Engineer: What surface does this minibinder cover on its target, a DUF3572 domain-containing protein from an unclassified Hyphomicrobium?

The target sequence is: MQSDRAESIGVSALLFLAGETDRLVRFLTLTGLGPAELRAESRSPRILAAVLEHLLQDESLLLVFCASDSVPPEDIAPARRLLAEIAGEIDDPEFSA

The starting binder is: MSEEKEEELEELEEEEEELERLKKEKVKFLRKNGASNEDILDVILEFIEKLWEVEVMMEEIEQ

A model of the two together, with the target as the first chain:
């Protein structure tokens, strides 16, 4: 999976949530993100990964997004993982052994 | 005190409805004019920030 595709999927997912205020507010509430934080970092890999994680935890919402934006549902988890890796959530194994 | 709070709540509810209407109109206009997803997202998030602040103020008054 290319990083620009993962980013594109993430941005599309955030737009999908933002298309209905109730969906976006639920995302913010469940993740603990504030709106100012989301606006400041809306394109960061960390935020986009959180959006895709939210969809992965709500299968019916995930399927609606995938149908509306023509994204294969099997692409969501790899996209989230790549975005999380870019954000540095994948640890550096060790240095001081 | 109660009367001032009720008036404040009504003003905030009207602001919330107006913000929702403006958000929808602006997004619809941007989509029709081919704005990028990033530009549309910026606009939506600006409105969401305002709507969230209104909700917080209403909850504080309602306490």
């Amino acid at each position: 999976m290319q990083s620009d595709r993962a980013e594109s999927i993430g941005v599309s997912a955030l737009l999908f949530l933002a298309g209905e205020t109730d969906r976006l507010v639920r995302f913010l509430t469940l993740t603990g993100l504030g709106p100012a934080e989301l606006r400041a970092e809306s394109r960061s890999p960390r935020i986009l990964a959180a959006v895709l994680e939210h969809l992965l935890q709500d299968e019916s919402l995930l399927l609606v997004f995938c149908a509306s934006d023509s994204v294969p549902p099997e692409d969501i988890a790899p996209a989230r993982r790549l975005l999380a890796e870019i954000a540095g959530e994948i640890d550096d194994p060790e240095f001081s052994a | 005190m109660s009367e001032e709070k009720e008036e404040e709540l009504e003003e905030l509810e009207e602001e919330e409805e107006e913000l929702e209407r403006l958000k929808k109109e602006k997004v619809k206009f941007l989509r029709k004019n081919g704005a990028s997803n990033e530009d549309i997202l910026d606009v939506i998030l600006e409105f969401i920030e305002k709507l969230w602040e209104v909700e917080v103020m209403m909850e504080e008054i309602e306490q």

Analyst: It covers a mostly helical patch, where the target's hydrophobic L14, L15, L24, V25, L28, P35 and L38 lie alongside polar T21 and positively charged R39 and R43. The binder's second helix supplies most of the packing, while its first helix hydrogen-bonds to target T21. All structures and binding changes here are computed predictions, not experimental observations.

Engineer: With the starting binder as the template, meaning the best design so far, what does W52→F do in the second helix?

Analyst: Predicted binding is essentially unchanged. Phenylalanine rests against target V25, L28 and P35 just as tryptophan does, so the smaller aromatic ring appears sufficient. The template keeps W52.

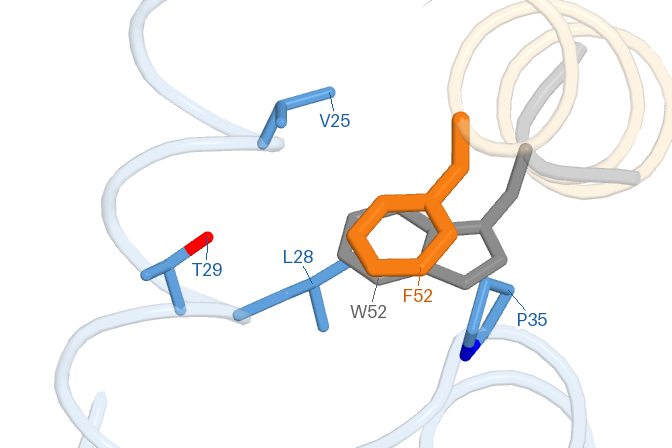
W52→F beside target V25, L28, T29 and P35, with the old side chain gray, the new one orange and target residues blue. Here and below, any dashes link polar atoms that lie close in one sampled model; the discussion ignores those that don't recur across predictions.

Engineer: What about I40→V in the same helix?

Analyst: It is predicted to be harmless, but is not kept. The shorter valine loses steady contact with target L15, while binder L51 settles against target T21, possibly compensating.

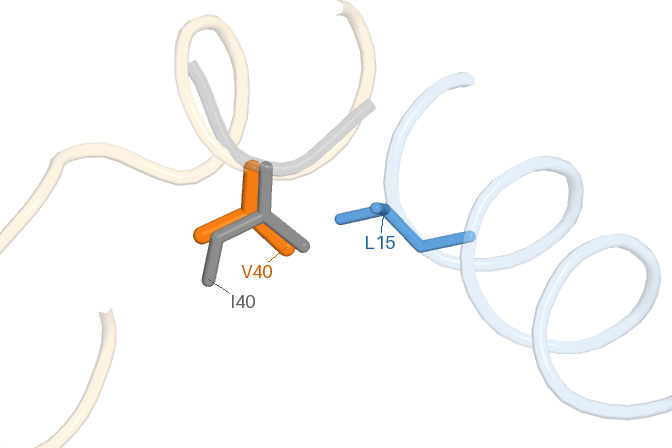
I40→V beside target L15.

Engineer: And N37→D, one turn earlier?

Analyst: The calculation is indifferent, so N37 stays. Both side chains lie against target L15, and binder L51 again picks up target T21. The added negative charge brings no evident benefit.

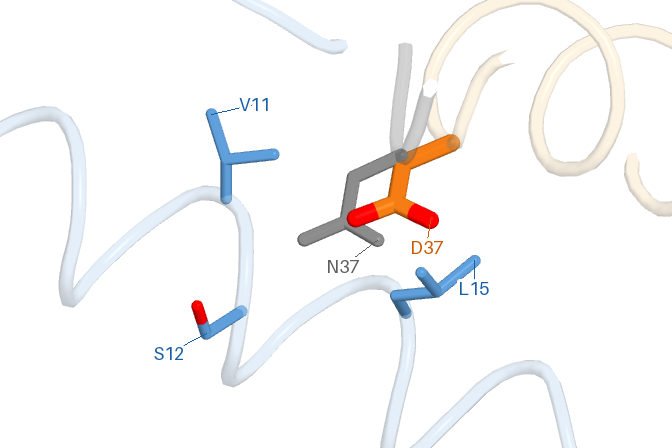
N37→D with target V11, S12 and L15.

Engineer: How does L51→Q fare, farther along that helix?

Analyst: This candidate performs on a par with the template in silico and is not adopted. Leucine and glutamine both only graze target T21, which may be why polarity matters little.

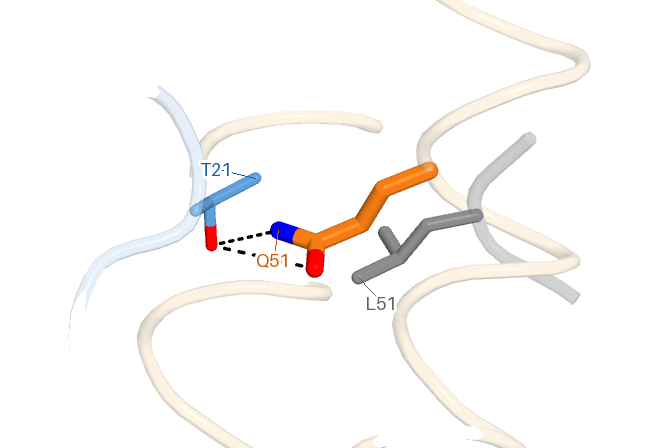
L51→Q near target T21.

Engineer: What does I44→K do in the middle of the second helix?

Analyst: Predicted binding is improved. Isoleucine meets only target A18, whereas lysine spans L15, A18 and G19, suggesting that its long, flexible chain follows this surface better. Contact with target T21 also passes from binder I48 to L51. K44 enters the template.

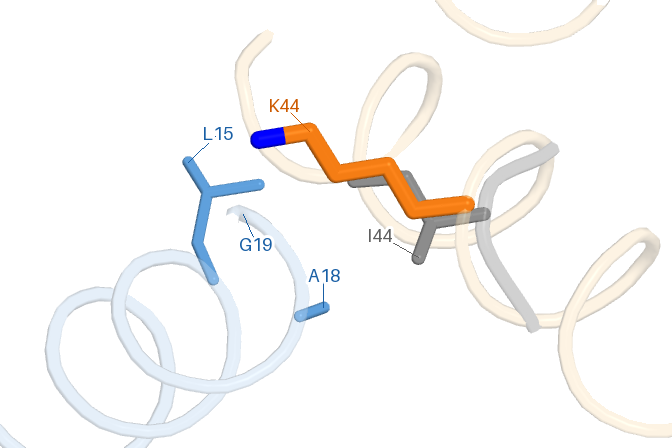
I44→K with target L15, A18 and G19.

Engineer: And W52→F on this template?

Analyst: Here it is predicted to be helpful, and F52 is carried forward. Either ring touches target V25, L28 and P35, so the contacts do not explain why a previously neutral change helps alongside K44.

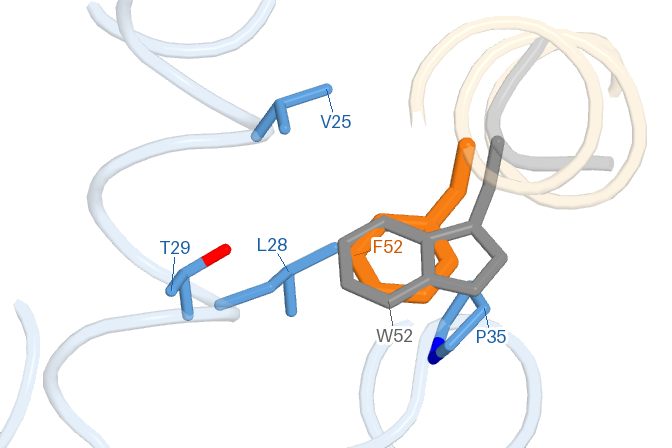
W52→F with target V25, L28, T29 and P35.

Engineer: What happens with L41→W in the second helix?

Analyst: It is predicted to be severely damaging. Leucine nestles against target L14 and L15, but with tryptophan the binder cannot be placed reliably. The bulky ring may simply not fit. L41 stays.

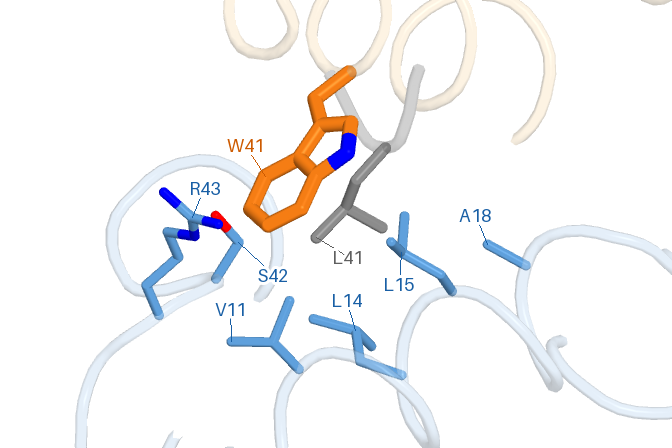
L41→W among target V11, L14, L15, A18, S42 and R43.

Engineer: How about I48→G, two turns along?

Analyst: This candidate outperforms the template by a wide margin in silico and replaces it. Isoleucine contacts target L24, L28 and P35, while glycine hardly reaches L24. Elsewhere, binder K23 trades its hydrogen bond to target T21 for one to the A18 backbone, and binder I40 gains contact with target L15. At target R43, binder E38 exchanges a backbone hydrogen bond for a salt bridge, and binder D42 loses its bridge. Glycine usually destabilizes helices, but removing bulk here may let the binder seat better.

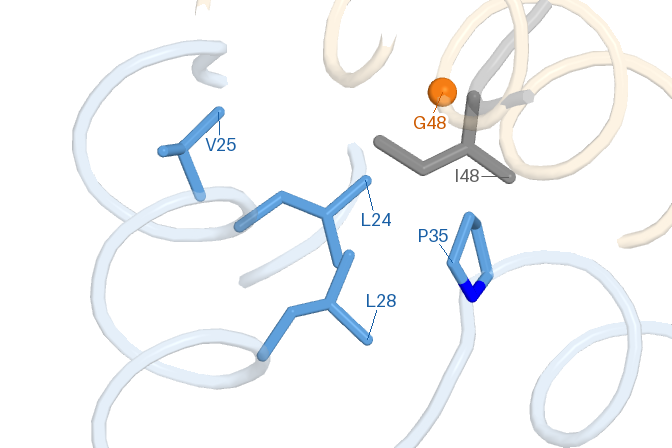
I48→G with target L24, V25, L28 and P35.

Engineer: What does the neighboring change E49→L do?

Analyst: Predicted binding is sharply reduced. Glutamate lies against target P35 and A36 and forms a salt bridge with R39; leucine touches P35 and R39 but cannot pair with the charge. Binder D42 also switches its bridge from target R39 to R43, binder E38 loses its bridge to R43, and binder L45 leaves target L24. E49 stays.

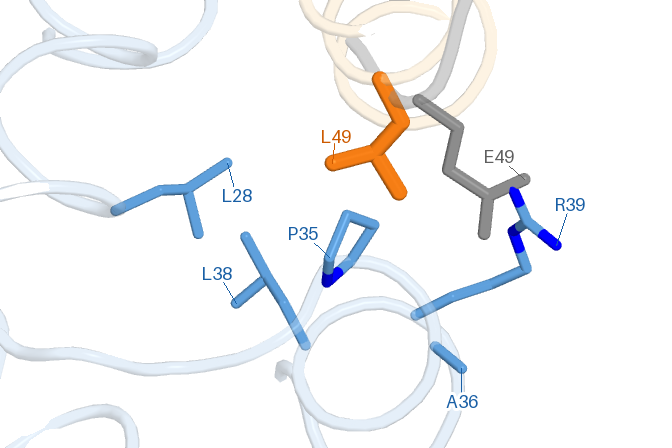
E49→L with target L28, P35, A36, L38 and R39.

Engineer: And E46→V, a turn earlier?

Analyst: The calculation disfavors it, so it is dropped. Valine touches target R39 as glutamate does, but binder D42 loses its salt bridge to that arginine. Negative charge at position 46 may help even without a direct bridge.

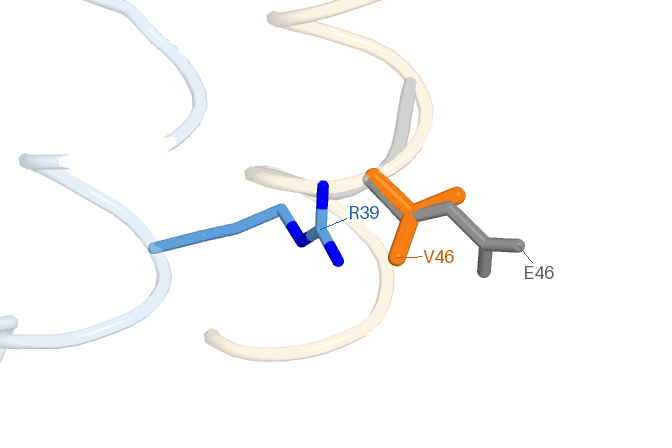
E46→V beside target R39.

Engineer: What about E46→L?

Analyst: It also underperforms in silico, and E46 remains. Contact with target R39 persists and nothing else shifts. Leucine suits helices better than valine, so lost charge is the likelier shared explanation.

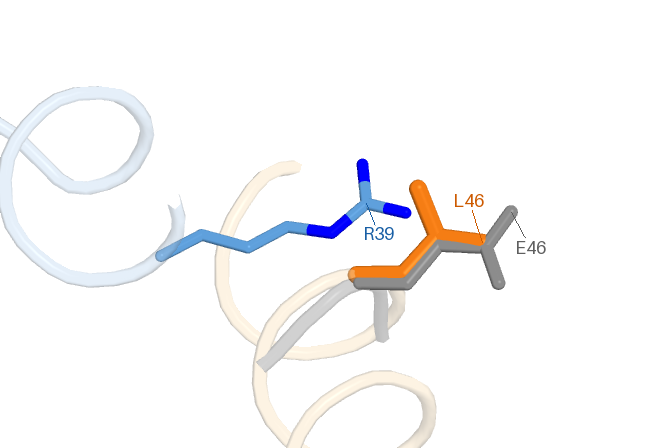
E46→L beside target R39.

Engineer: How does I40→V fare on the current template?

Analyst: Predicted binding is about unchanged. This time valine, like isoleucine, reaches target L15, so the extra carbon seems dispensable. The template retains I40.

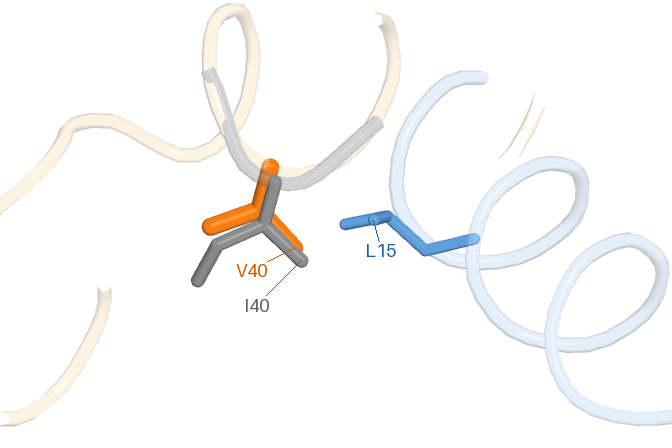
I40→V near target L15.

Engineer: What does E49→M do?

Analyst: It is predicted to be very harmful and is left out. Methionine still touches target P35, A36 and R39, but the salt bridge is gone. Together with the leucine candidate, this suggests that packing cannot replace the charge pairing.

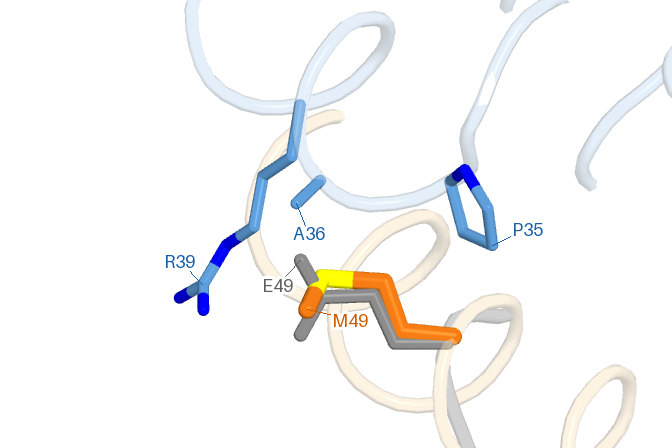
E49→M with target P35, A36 and R39.

Engineer: In the first helix, what about K23→R?

Analyst: It is favored by the calculation, and R23 joins the template. Lysine hydrogen-bonds to the backbone of target A18, whereas arginine bonds to both the G19 backbone and T21. Its broad guanidinium group offers several donors, which probably lets it link the two sites.

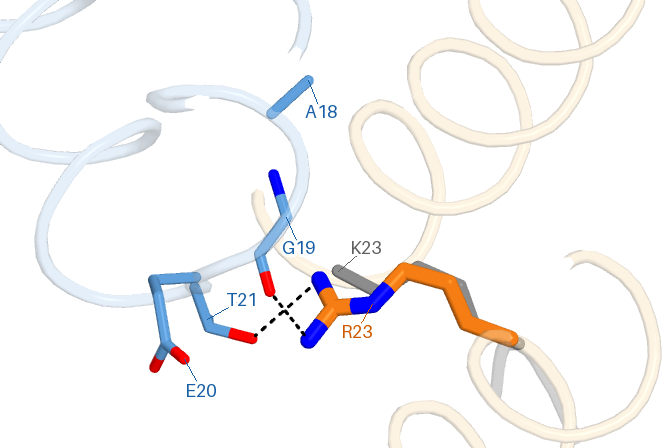
K23→R with target A18, G19, E20 and T21.

Engineer: And R23→M from there?

Analyst: Predicted binding is reduced, so R23 stays. Methionine cannot donate those hydrogen bonds, a likely cause, and only brushes target A18 and G19. Binder D42 also loses its bridge to target R39, and binder L45 its contact with target L24.

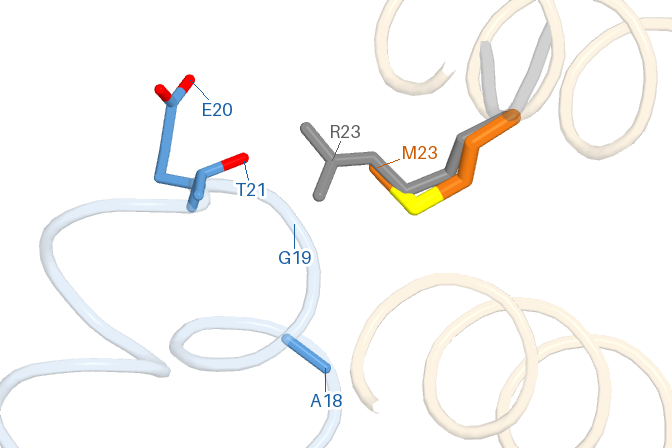
R23→M with target A18, G19, E20 and T21.

Engineer: What happens with E16→Q, earlier in that helix?

Analyst: It is predicted to be tolerated, without gain, and is not kept. Either residue scarcely reaches target T21, so this peripheral charge seems unimportant.

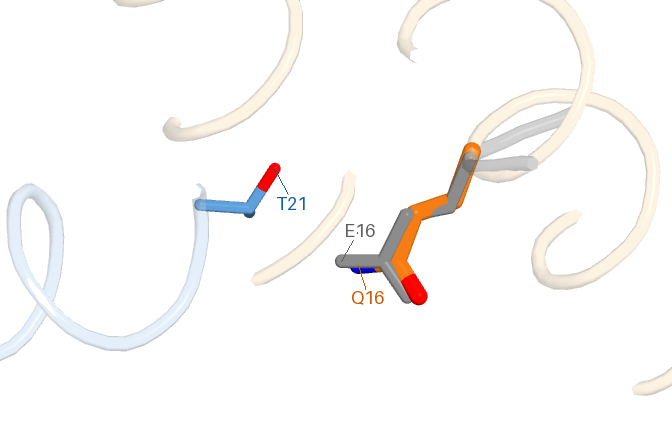
E16→Q near target T21.

Engineer: How about the binder's E20→H, one turn along?

Analyst: The calculation strongly disfavors it, and E20 is retained. Glutamate hydrogen-bonds to target T21, while histidine makes only glancing contact, perhaps because its ring cannot match that geometry. Binder L45 also shifts from target L24 to L14, and binder D42 loses its bridge to target R39.

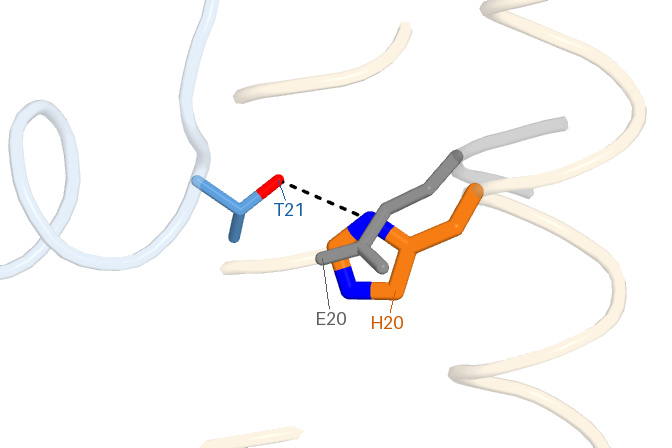
E20→H beside target T21.

Engineer: What does R23→Y do?

Analyst: This candidate underperforms badly in silico and is set aside. Tyrosine skims target A18 and G19 without either of arginine's hydrogen bonds. Binder I40 loses target L15, binder L45 moves from target L24 to L14, and binder D42 switches from target R39 to R43, where binder E38 gains a backbone hydrogen bond. The rigid ring may disturb the fit more than flexible methionine does.

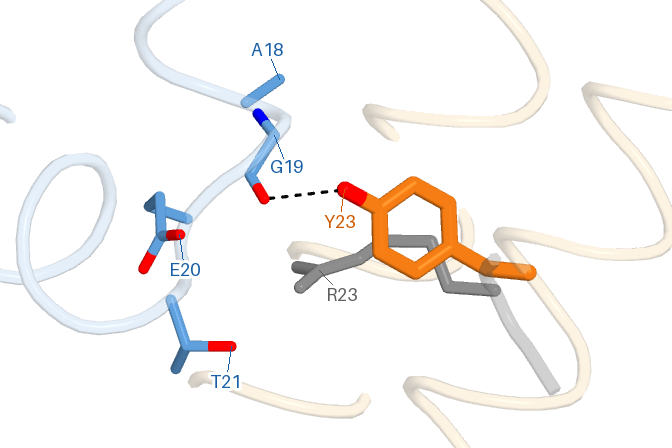
R23→Y with target A18, G19, E20 and T21.

Engineer: And L41→F in the second helix?

Analyst: Predicted binding is greatly reduced, so L41 stays. Leucine fits against target L14, L15 and S42, while phenylalanine leaves the binding arrangement uncertain. As with tryptophan, there seems to be too little room for an aromatic ring.

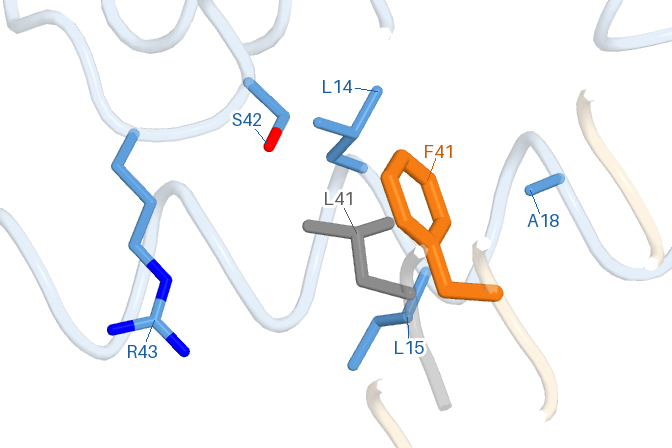
L41→F among target L14, L15, A18, S42 and R43.

Engineer: Which design is best overall?

Analyst: The template carrying K23→R, I44→K, I48→G and W52→F. Its predicted binding is greatly improved over the start, and its interface is modelled with confidence.

Its sequence is: MSEEKEEELEELEEEEEELERLRKEKVKFLRKNGASNEDILDVKLEFGEKLFEVEVMMEEIEQ

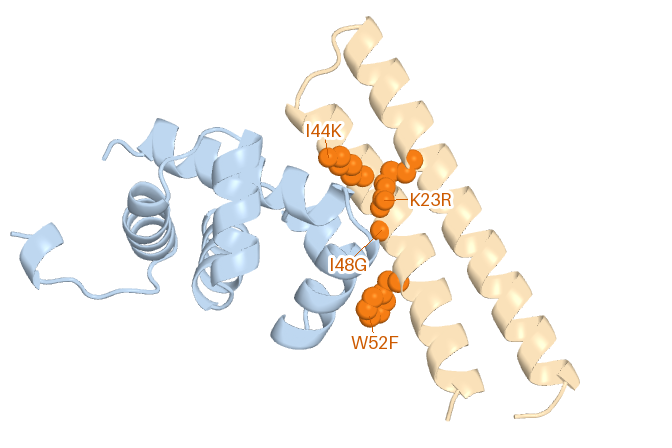
The final complex, with the target pale blue, the binder pale orange and side chains that differ from the start as orange spheres.

Engineer: What does this target want from a binder?

Analyst: The predictions favor hydrophobic packing of the appropriate size: binder L41 against target L14 and L15, binder F52 against target V25, L28 and P35, and glycine over isoleucine at binder position 48. Binder L45 also contacts target L24, L38 and R39, though no candidate varies it. Lysine is preferred to isoleucine at binder position 44, where it covers target A18 and G19 and, in the final design, hydrogen-bonds to the L15 backbone.

Around that packing, they favor specific polar partners: binder E20 and R23 hydrogen-bonding at target T21, and acidic binder E46 and E49 beside target R39, which binder D42 also bridges. Binder positions 16, 37, 40 and 51 tolerate the changes tried. The predictions argue against aromatic rings at binder position 41, hydrophobic replacements at 46 or 49, and side chains at 20 or 23 that give up the hydrogen bonds.